Antibody edits at the surface of a Bacteroidota RNA-binding protein

The target, an RNA-binding protein from Bacteroidota: MEFSLQGKPHIELNKLLKLLSIAESGGAANQMISDGHILRNSKIETRKRCKLIIGDVIAIQDQDVTILITT

The starting binder, an antibody Fv: VH: QVQLVQSGAEVKKPGASVKVSCKASGYGFELHFMHWVRQAPGQGLEWMGKINPFQGITKYAPRLQDRVTMTRDTSTSTVYMELSSLRSEDTAVYYCARGTVEGPNKELLKDYWGQGTTVTVSS VL: DVVMTQSPLSLPVTLGQPASISCKSSQSLDPSNGSTGLNWFQQRPGQSPRRLIYKISNRFSGVPDRFSGSGSGTDFTLKISRVEAEDVGVYYCMQKLGRLRTFGQGTRLEIK

Folding the sequences together gives this model.
């Protein structure tokens, strides 16, 4: 799926997961990230507030979707 | 609307190969995994593998990994499943199915399957 | 390799009565073992399969609430509280361990 920043310079990873309803809450999003379930640009990302910019590719391990950050 | 349209039925001899296509429309093709599942006549479902169309990275069922190849063509939004060294027990209906994300997002939970492609392997 | 064993393989049920299908895995499907849970599928006669349940107990979109899933570890159950004519078909459990998936052999539900 694509996510447009709509003119913002970034979005935080935990907020993205909650906003897209991939996680039920901010706490659930933080847990997914700290448990190593999230890949940013093919590498495990554990920083809960990681700033995502245009061109970042987010994958969730064992899930069937890729998120592309766009303009 | 999301659609998965598979190629038509095929009849093959033992030892041949078959390549089944699944053309996707109505969504971001590269952003959802595609799975292949087959079902022999009167039998249960068998998961064959999956492909991430963004990078072309695959994972195959261990039982089939020496004979199955999954590829994609992003320009036509199409995934392919090729099965080589066909045997009579490979006679089945072959399905493509779009992957899901298991969580509260209802759009990501929607279930989409191709119509199935019958492959018959007979001597 | 994970083996998924369903019972019964054939389940005749009277309309309006409950139905229960068991699924056992050869390995634990706890998250600590790298599993993202257990799914249930339904295949009506002549149709493509459809997903019913994810993560043991959660319904996919459009699945009636008469379908419920439960279980943990290696033992799982799908229940239909009141069987309707449209529920005729074959039901499969599927394990999700790492990047691999394995179906059970199926349970054929029929109306007596």
């Amino acid at each position: 799926m694509e996510f447009s920043l709509q003119g913002k310079p970034h979005i935080e990873l935990n907020k993205l997961l909650k906003l897209l309803s991939i996680a039920e809450s901010g706490g659930a999003a933080n847990q997914m990230i700290s448990d190593g379930h999230i890949l940013r640009n093919s590498k495990i990302e554990t920083r809960k507030r990681c700033k995502l910019i245009i061109g970042d590719v987010i994958a969730i391990q064992d899930q069937d979707v890729t998120i592309l950050i766009t303009t | 609307q999301v659609q998965l349209v598979q190629s038509g039925a095929e009849v093959k001899k033992p030892g041949a190969s078959v390549k089944v296509s699944c053309k996707a429309s109505g969504y971001g093709f590269e952003l959802h995994f595609m799975h292949w599942v087959r079902q022999a006549p009167g039998q249960g479902l068998e998961w064959m593998g999956k492909i991430n169309p963004f990078q072309g990275i695959t994972k195959y069922a261990p039982r089939l990994q020496d004979r199955v190849t999954m590829t994609r063509d992003t320009s036509t939004s199409t995934v392919y499943m090729e099965l080589s060294s066909l045997r009579s027990e490979d006679t089945a209906v072959y399905y493509c199915a779009r992957g899901t994300v298991e969580g509260p997002n209802k759009e990501l939970l929607k279930d989409y399957w191709g119509q199935g492609t019958t492959v018959t392997v007979s001597s | 390799d994970v083996v998924m064993t369903q019972s019964p393989l054939s389940l005749p049920v009277t309309l309006g009565q409950p139905a229960s299908i068991s699924c056992k895995s050869s390995q634990s499907l706890d998250p600590s073992n790298g599993s993202t849970g257990l799914n249930w599928f339904q295949q009506r006669p002549g149709q493509s399969p459809r997903r019913l349940i994810y993560k043991i107990s959660n319904r996919f979109s459009g699945v009636p609430d008469r379908f419920s899933g439960s279980g943990s570890g290696t033992d799982f159950t799908l229940k239909i509280s009141r069987v309707e004519a449209e529920d005729v078909g074959v039901y499969y459990c599927m394990q999700k361990l790492g990047r691999l998936r394995t179906f059970g052999q199926g349970t054929r539900l029929e109306i007596k």

The site centres on target residues Q61, D62 and Q63 in a helical turn and D64, V65 and T66 in the following strand. Around them lie M1, E2, S21, L39, S42, V57, A59, I60 and L68. Binder residues carry H: or L: for the heavy or light chain, target residues have no prefix, and numbering is sequential along each chain. All structures and binding effects here, however plausible, are computed rather than measured. Each variant is compared with the working design, the best so far.

What does R to Y at position L:101 do to affinity? It lowers predicted affinity. In CDR-L3, L:R101 forms a salt bridge with D64, whereas the tyrosine variant cannot be placed reliably on the target. Losing the positive charge beside this aspartate is a likely cause.

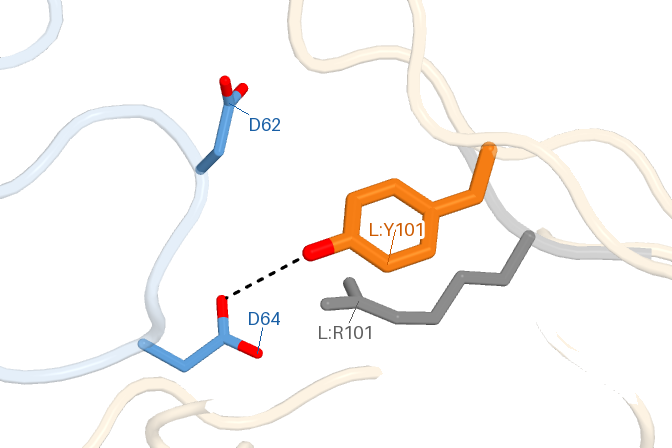
R (gray) to Y (orange) at position L:101, with target residues D62 and D64 in blue. Here and below, any dashes link polar atoms that lie close in one sampled model; only those that persist from model to model count as bonds in the text.

Would F to L at position H:33 compromise the binder's hold? Unlikely; the predicted hold stays about the same. Either CDR-H1 residue rests against D64 and makes a backbone hydrogen bond with it, so leucine seems adequate in this pose. The working design keeps phenylalanine.

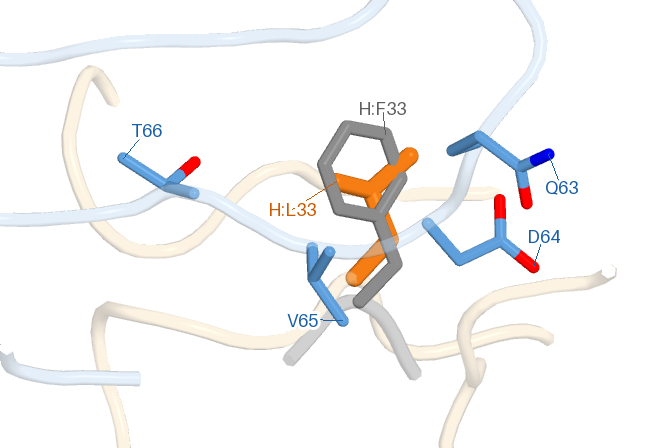
F to L at position H:33, with target residues Q63 through T66.

Is H to D at position H:32 a help, a hindrance or neither for binding? A predicted hindrance. H:H32 only grazes D64 and V65, and with aspartate the binder's placement becomes uncertain. Repulsion from the similarly charged D64 may be responsible.

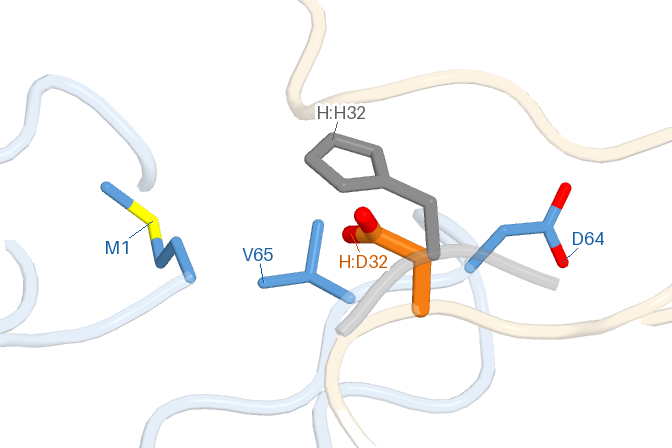
H to D at position H:32, with target residues M1, D64 and V65.

How does L to I at position H:31 affect affinity? Predicted affinity holds steady. Both hydrophobic isomers lie against M1 and keep a backbone hydrogen bond with T66. A salt bridge appears between H:K50 and D64 without clear benefit, and leucine stays.

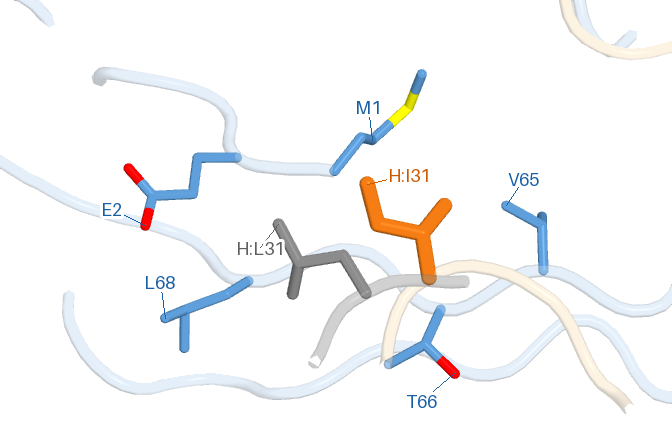
L to I at position H:31, with target residues M1, T66 and L68.

Would E to L at position H:30, together with F to I at position H:54, loosen the hold? Unlikely; it is predicted to tighten greatly. H:E30 has no lasting contact, while leucine brushes T66. In CDR-H2, H:I54 sits against V57 as the larger phenylalanine does.

The pose also shifts. H:L31 meets L68, H:F33 meets Q61, and H:K50 forms a salt bridge with D64. The backbone hydrogen bonds of H:L31 and H:F33 disappear, as does the packing of H:H35 against D64. Less bulk and less negative charge may let the binder settle differently on this acidic site, but neither edit can be credited alone. Both enter the working design.

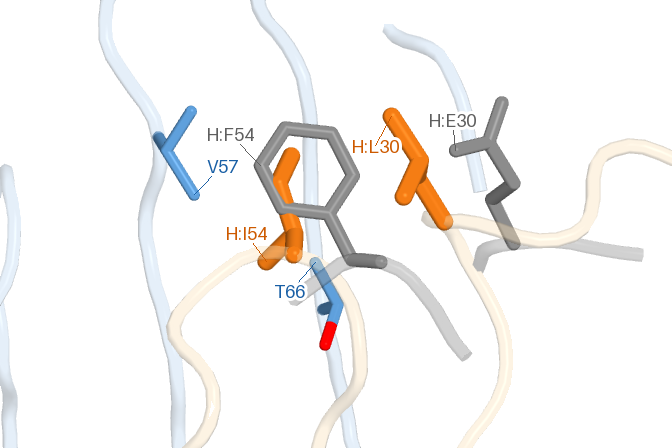
E to L at position H:30 and F to I at position H:54, with target residues V57 and T66.

What is the verdict on G to N at position H:28? A help to predicted binding, and the edit is carried forward. Glycine makes no persistent contact, while asparagine just reaches E2, which H:L31 no longer lies against. So faint a contact does not readily explain the gain.

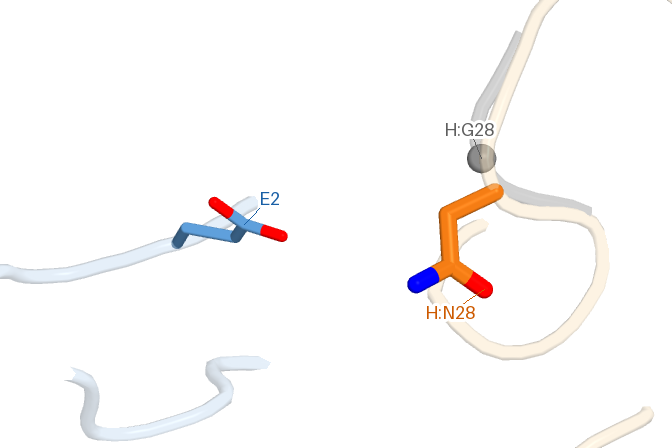
G to N at position H:28, with target residue E2.

What does Q to S at position H:55 do to affinity? It raises predicted affinity, and serine joins the working design. Glutamine presses against S42, whereas serine only skims it. Meanwhile H:I54 gains contact with T66, and L:R99 forms a salt bridge with D62. The shorter polar side chain may let these other residues fit better.

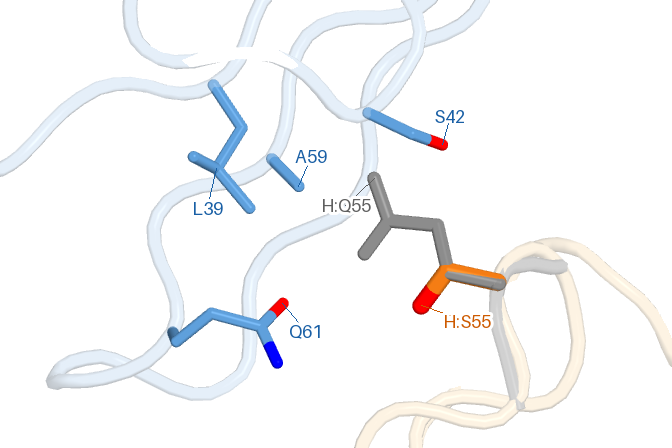
Q to S at position H:55, with target residues L39, S42, A59 and Q61.

Would I to S at position H:57, with T to R at position L:36, compromise the hold? Yes, the predicted loss is large. H:I57 lightly touches L39 and Q61, while serine hydrogen-bonds to Q61. Either residue at L:36 rests on Q63. H:L31 regains E2, but the hydrogen bond from H:N52 to Q61 and the salt bridge from L:R99 to D62 are lost. This pairing alone cannot apportion the blame.

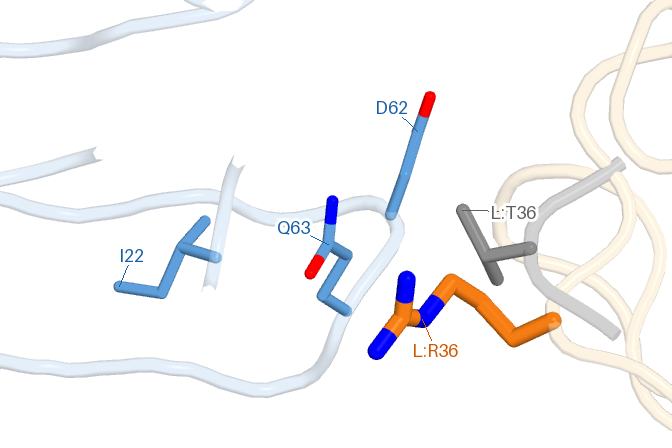
T to R at position L:36, with target residues I22, D62 and Q63.

Does I to S at position H:57 alone help binding, hinder it or neither? It is predicted to hinder it severely. Serine again bonds to Q61, and the same H:N52 and L:R99 interactions vanish, so the damage needs no light-chain edit. The new hydroxyl may compete with H:N52 for Q61, which nonpolar isoleucine cannot do.

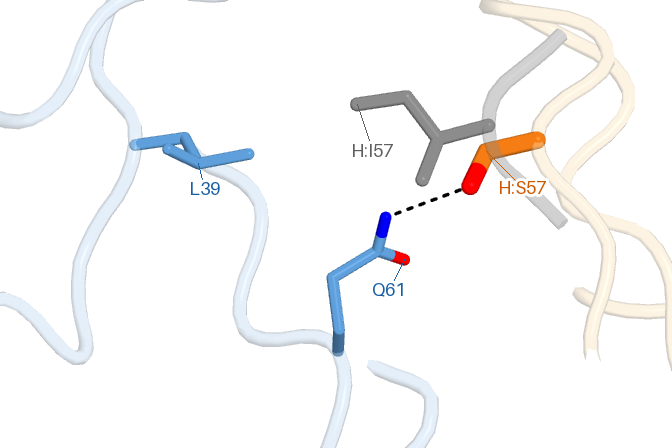
I to S at position H:57, with target residues L39 and Q61.

How does S to G at position H:55 affect affinity? It lowers computed affinity. Contact with S42 remains marginal, but T66 loses its hydrogen bond with H:N52 and its packing with H:I54. Glycine may make CDR-H2 too flexible, whereas serine is compact without loosening the loop.

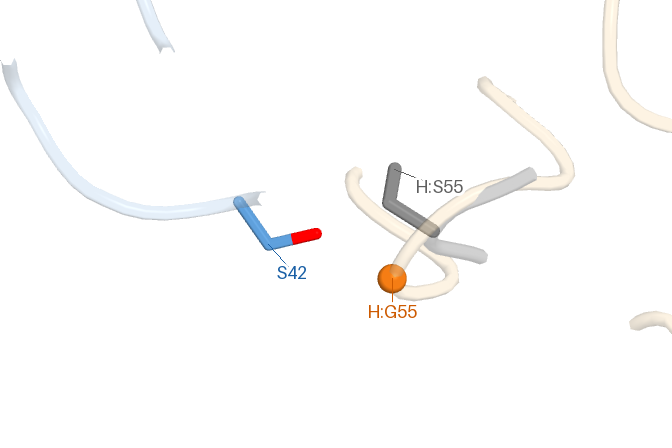
S to G at position H:55, with target residue S42.

Would T to L at position L:36 weaken the hold? Unlikely; the modelled hold is about the same. Both side chains lie against Q63, suggesting that this CDR-L1 contact does not need a hydroxyl. The working design retains threonine.

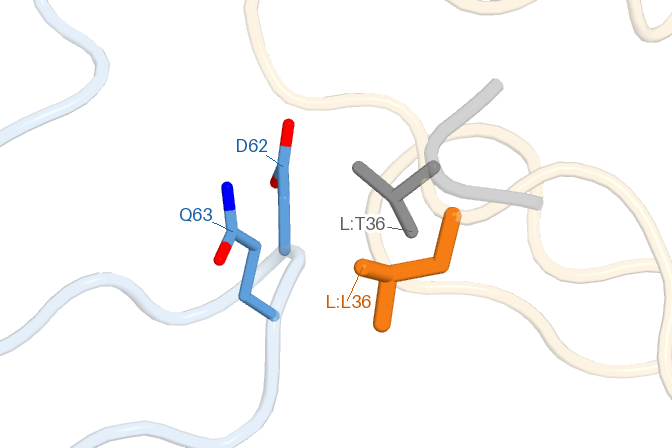
T to L at position L:36, with target residues D62 and Q63.

What is the verdict on F to Y at position H:33? A hindrance to predicted binding. Phenylalanine covers Q61, D64 and V65, but tyrosine gives up Q61. Although L:T36 gains contact with D62, H:N52 loses its bond to Q61, H:I54 its packing on T66, and L:R99 its salt bridge. The added hydroxyl may crowd a snug site.

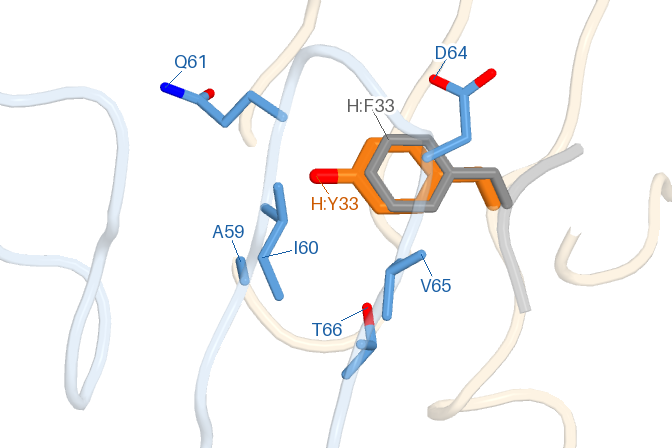
F to Y at position H:33, with target residues Q61, D64, V65 and T66.

What does K to R at position H:50 do to affinity? It lowers predicted affinity sharply. Both residues form a salt bridge with D64, but only lysine hydrogen-bonds to the Q61 backbone. H:F33 also loses Q61 and V65, and H:N52 its bond to Q61. New packing by H:H35 on D64 and L:T36 on D62 does not compensate. Arginine's broader tip apparently fits poorly despite carrying the same charge.

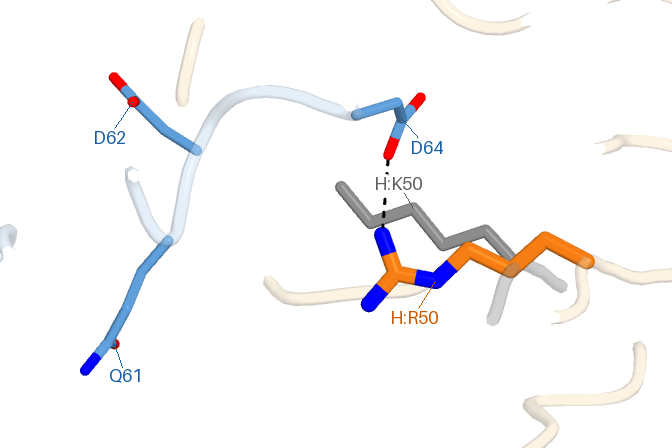
K to R at position H:50, with target residues Q61, D62 and D64.

Would V to Y at position H:101, with G to Y at position L:98, compromise the hold? Yes, it is expected to weaken greatly. In CDR-H3, H:V101 nestles against M1 and V65. Tyrosine keeps M1 and hydrogen-bonds to the L20 backbone but loses V65, while either residue at L:98 merely grazes D62. H:L108 gains M1, and H:I54 loses T66. Added bulk at either position could be responsible.

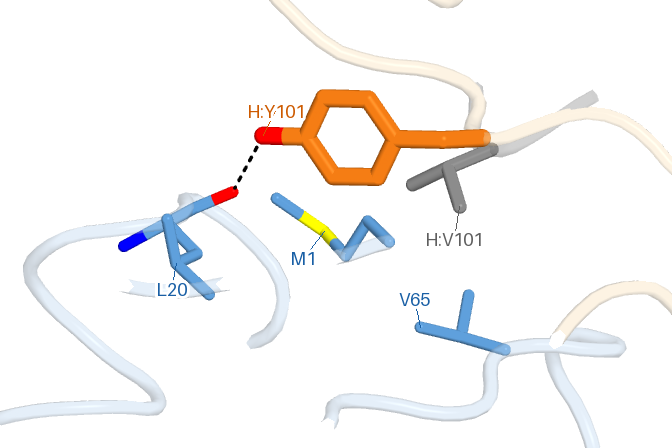
V to Y at position H:101, with target residues M1, L20 and V65.

Is V to W at position H:101, with G to N at position L:98, a help, a hindrance or neither? A large hindrance to predicted binding. Tryptophan leaves M1 and spreads over I22, I60, Q63, V65 and I67, while L:N98 loses glycine's faint contact with D62. The binder shifts, bringing H:L31 onto T66 and H:H32 onto V65, but separating H:F33 from Q61 and V65 and breaking the H:N52 bond to Q61. Those losses may outweigh the broader packing, though neither edit is isolated.

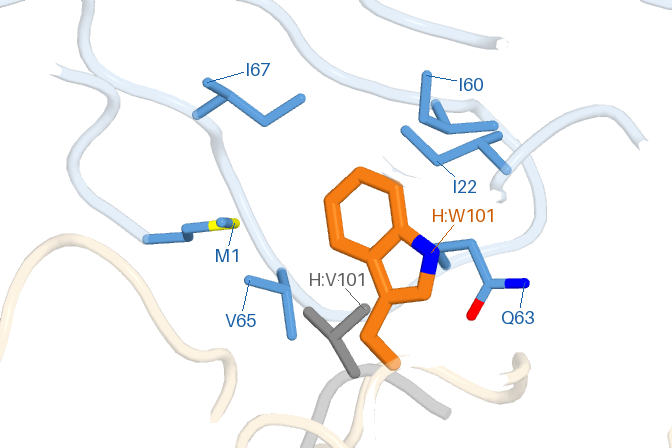
V to W at position H:101, with target residues M1, I22, I60, Q63, V65 and I67.

What does F to L at position H:33 do to affinity in the current working design? It lowers predicted affinity greatly. Phenylalanine now spans Q61, D64 and V65, and leucine yields no dependable bound arrangement. The same edit is neutral in the starting design, where this residue has a backbone hydrogen bond, so the shifted pose probably relies more on the ring.

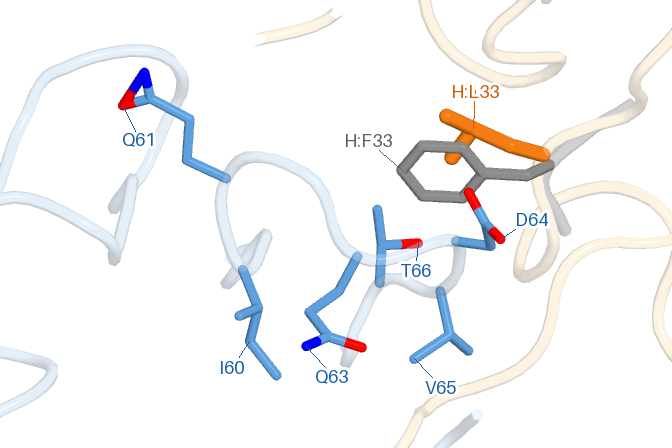
F to L at position H:33, with target residues Q61, D64 and V65.

The best design overall carries H:N28, H:L30, H:I54 and H:S55, and is predicted to bind far better than the start: VH: QVQLVQSGAEVKKPGASVKVSCKASGYNFLLHFMHWVRQAPGQGLEWMGKINPISGITKYAPRLQDRVTMTRDTSTSTVYMELSSLRSEDTAVYYCARGTVEGPNKELLKDYWGQGTTVTVSS VL: DVVMTQSPLSLPVTLGQPASISCKSSQSLDPSNGSTGLNWFQQRPGQSPRRLIYKISNRFSGVPDRFSGSGSGTDFTLKISRVEAEDVGVYYCMQKLGRLRTFGQGTRLEIK

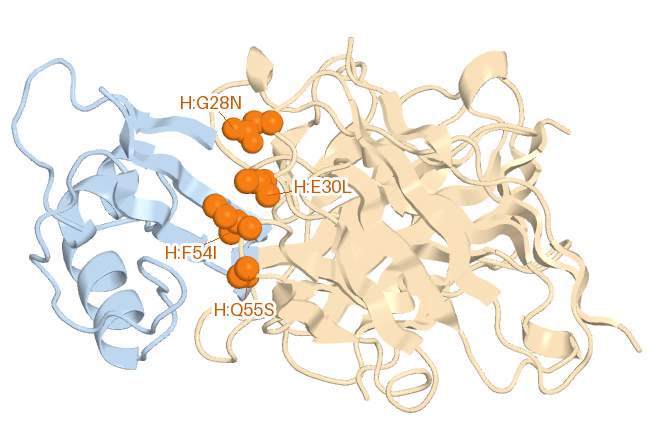
The whole final complex, with the target pale blue, the binder pale orange and side chains that differ from the start as orange spheres.

The predictions favor positive charges facing the target's aspartates: lysine specifically at H:50 and arginine at L:101 for D64, with L:R99 beside D62. They also favor phenylalanine at H:33 across Q61, D64 and V65, with H:N52 hydrogen-bonding to Q61 and T66. Around this centre, the preferred design has aliphatic side chains at H:54, H:57 and H:101, a small serine at H:55, and asparagine at H:28 and leucine at H:30 on the rim. L:36 tolerates leucine, and H:31 tolerates isoleucine, at least in the starting pose.

They disfavor aspartate at H:32, tyrosine at H:33 or L:101, glycine at H:55, serine at H:57, and enlarging H:101 and L:98 together. Even a conservative swap or a new hydrogen bond tends to cost predicted affinity when it disturbs the existing contacts around Q61.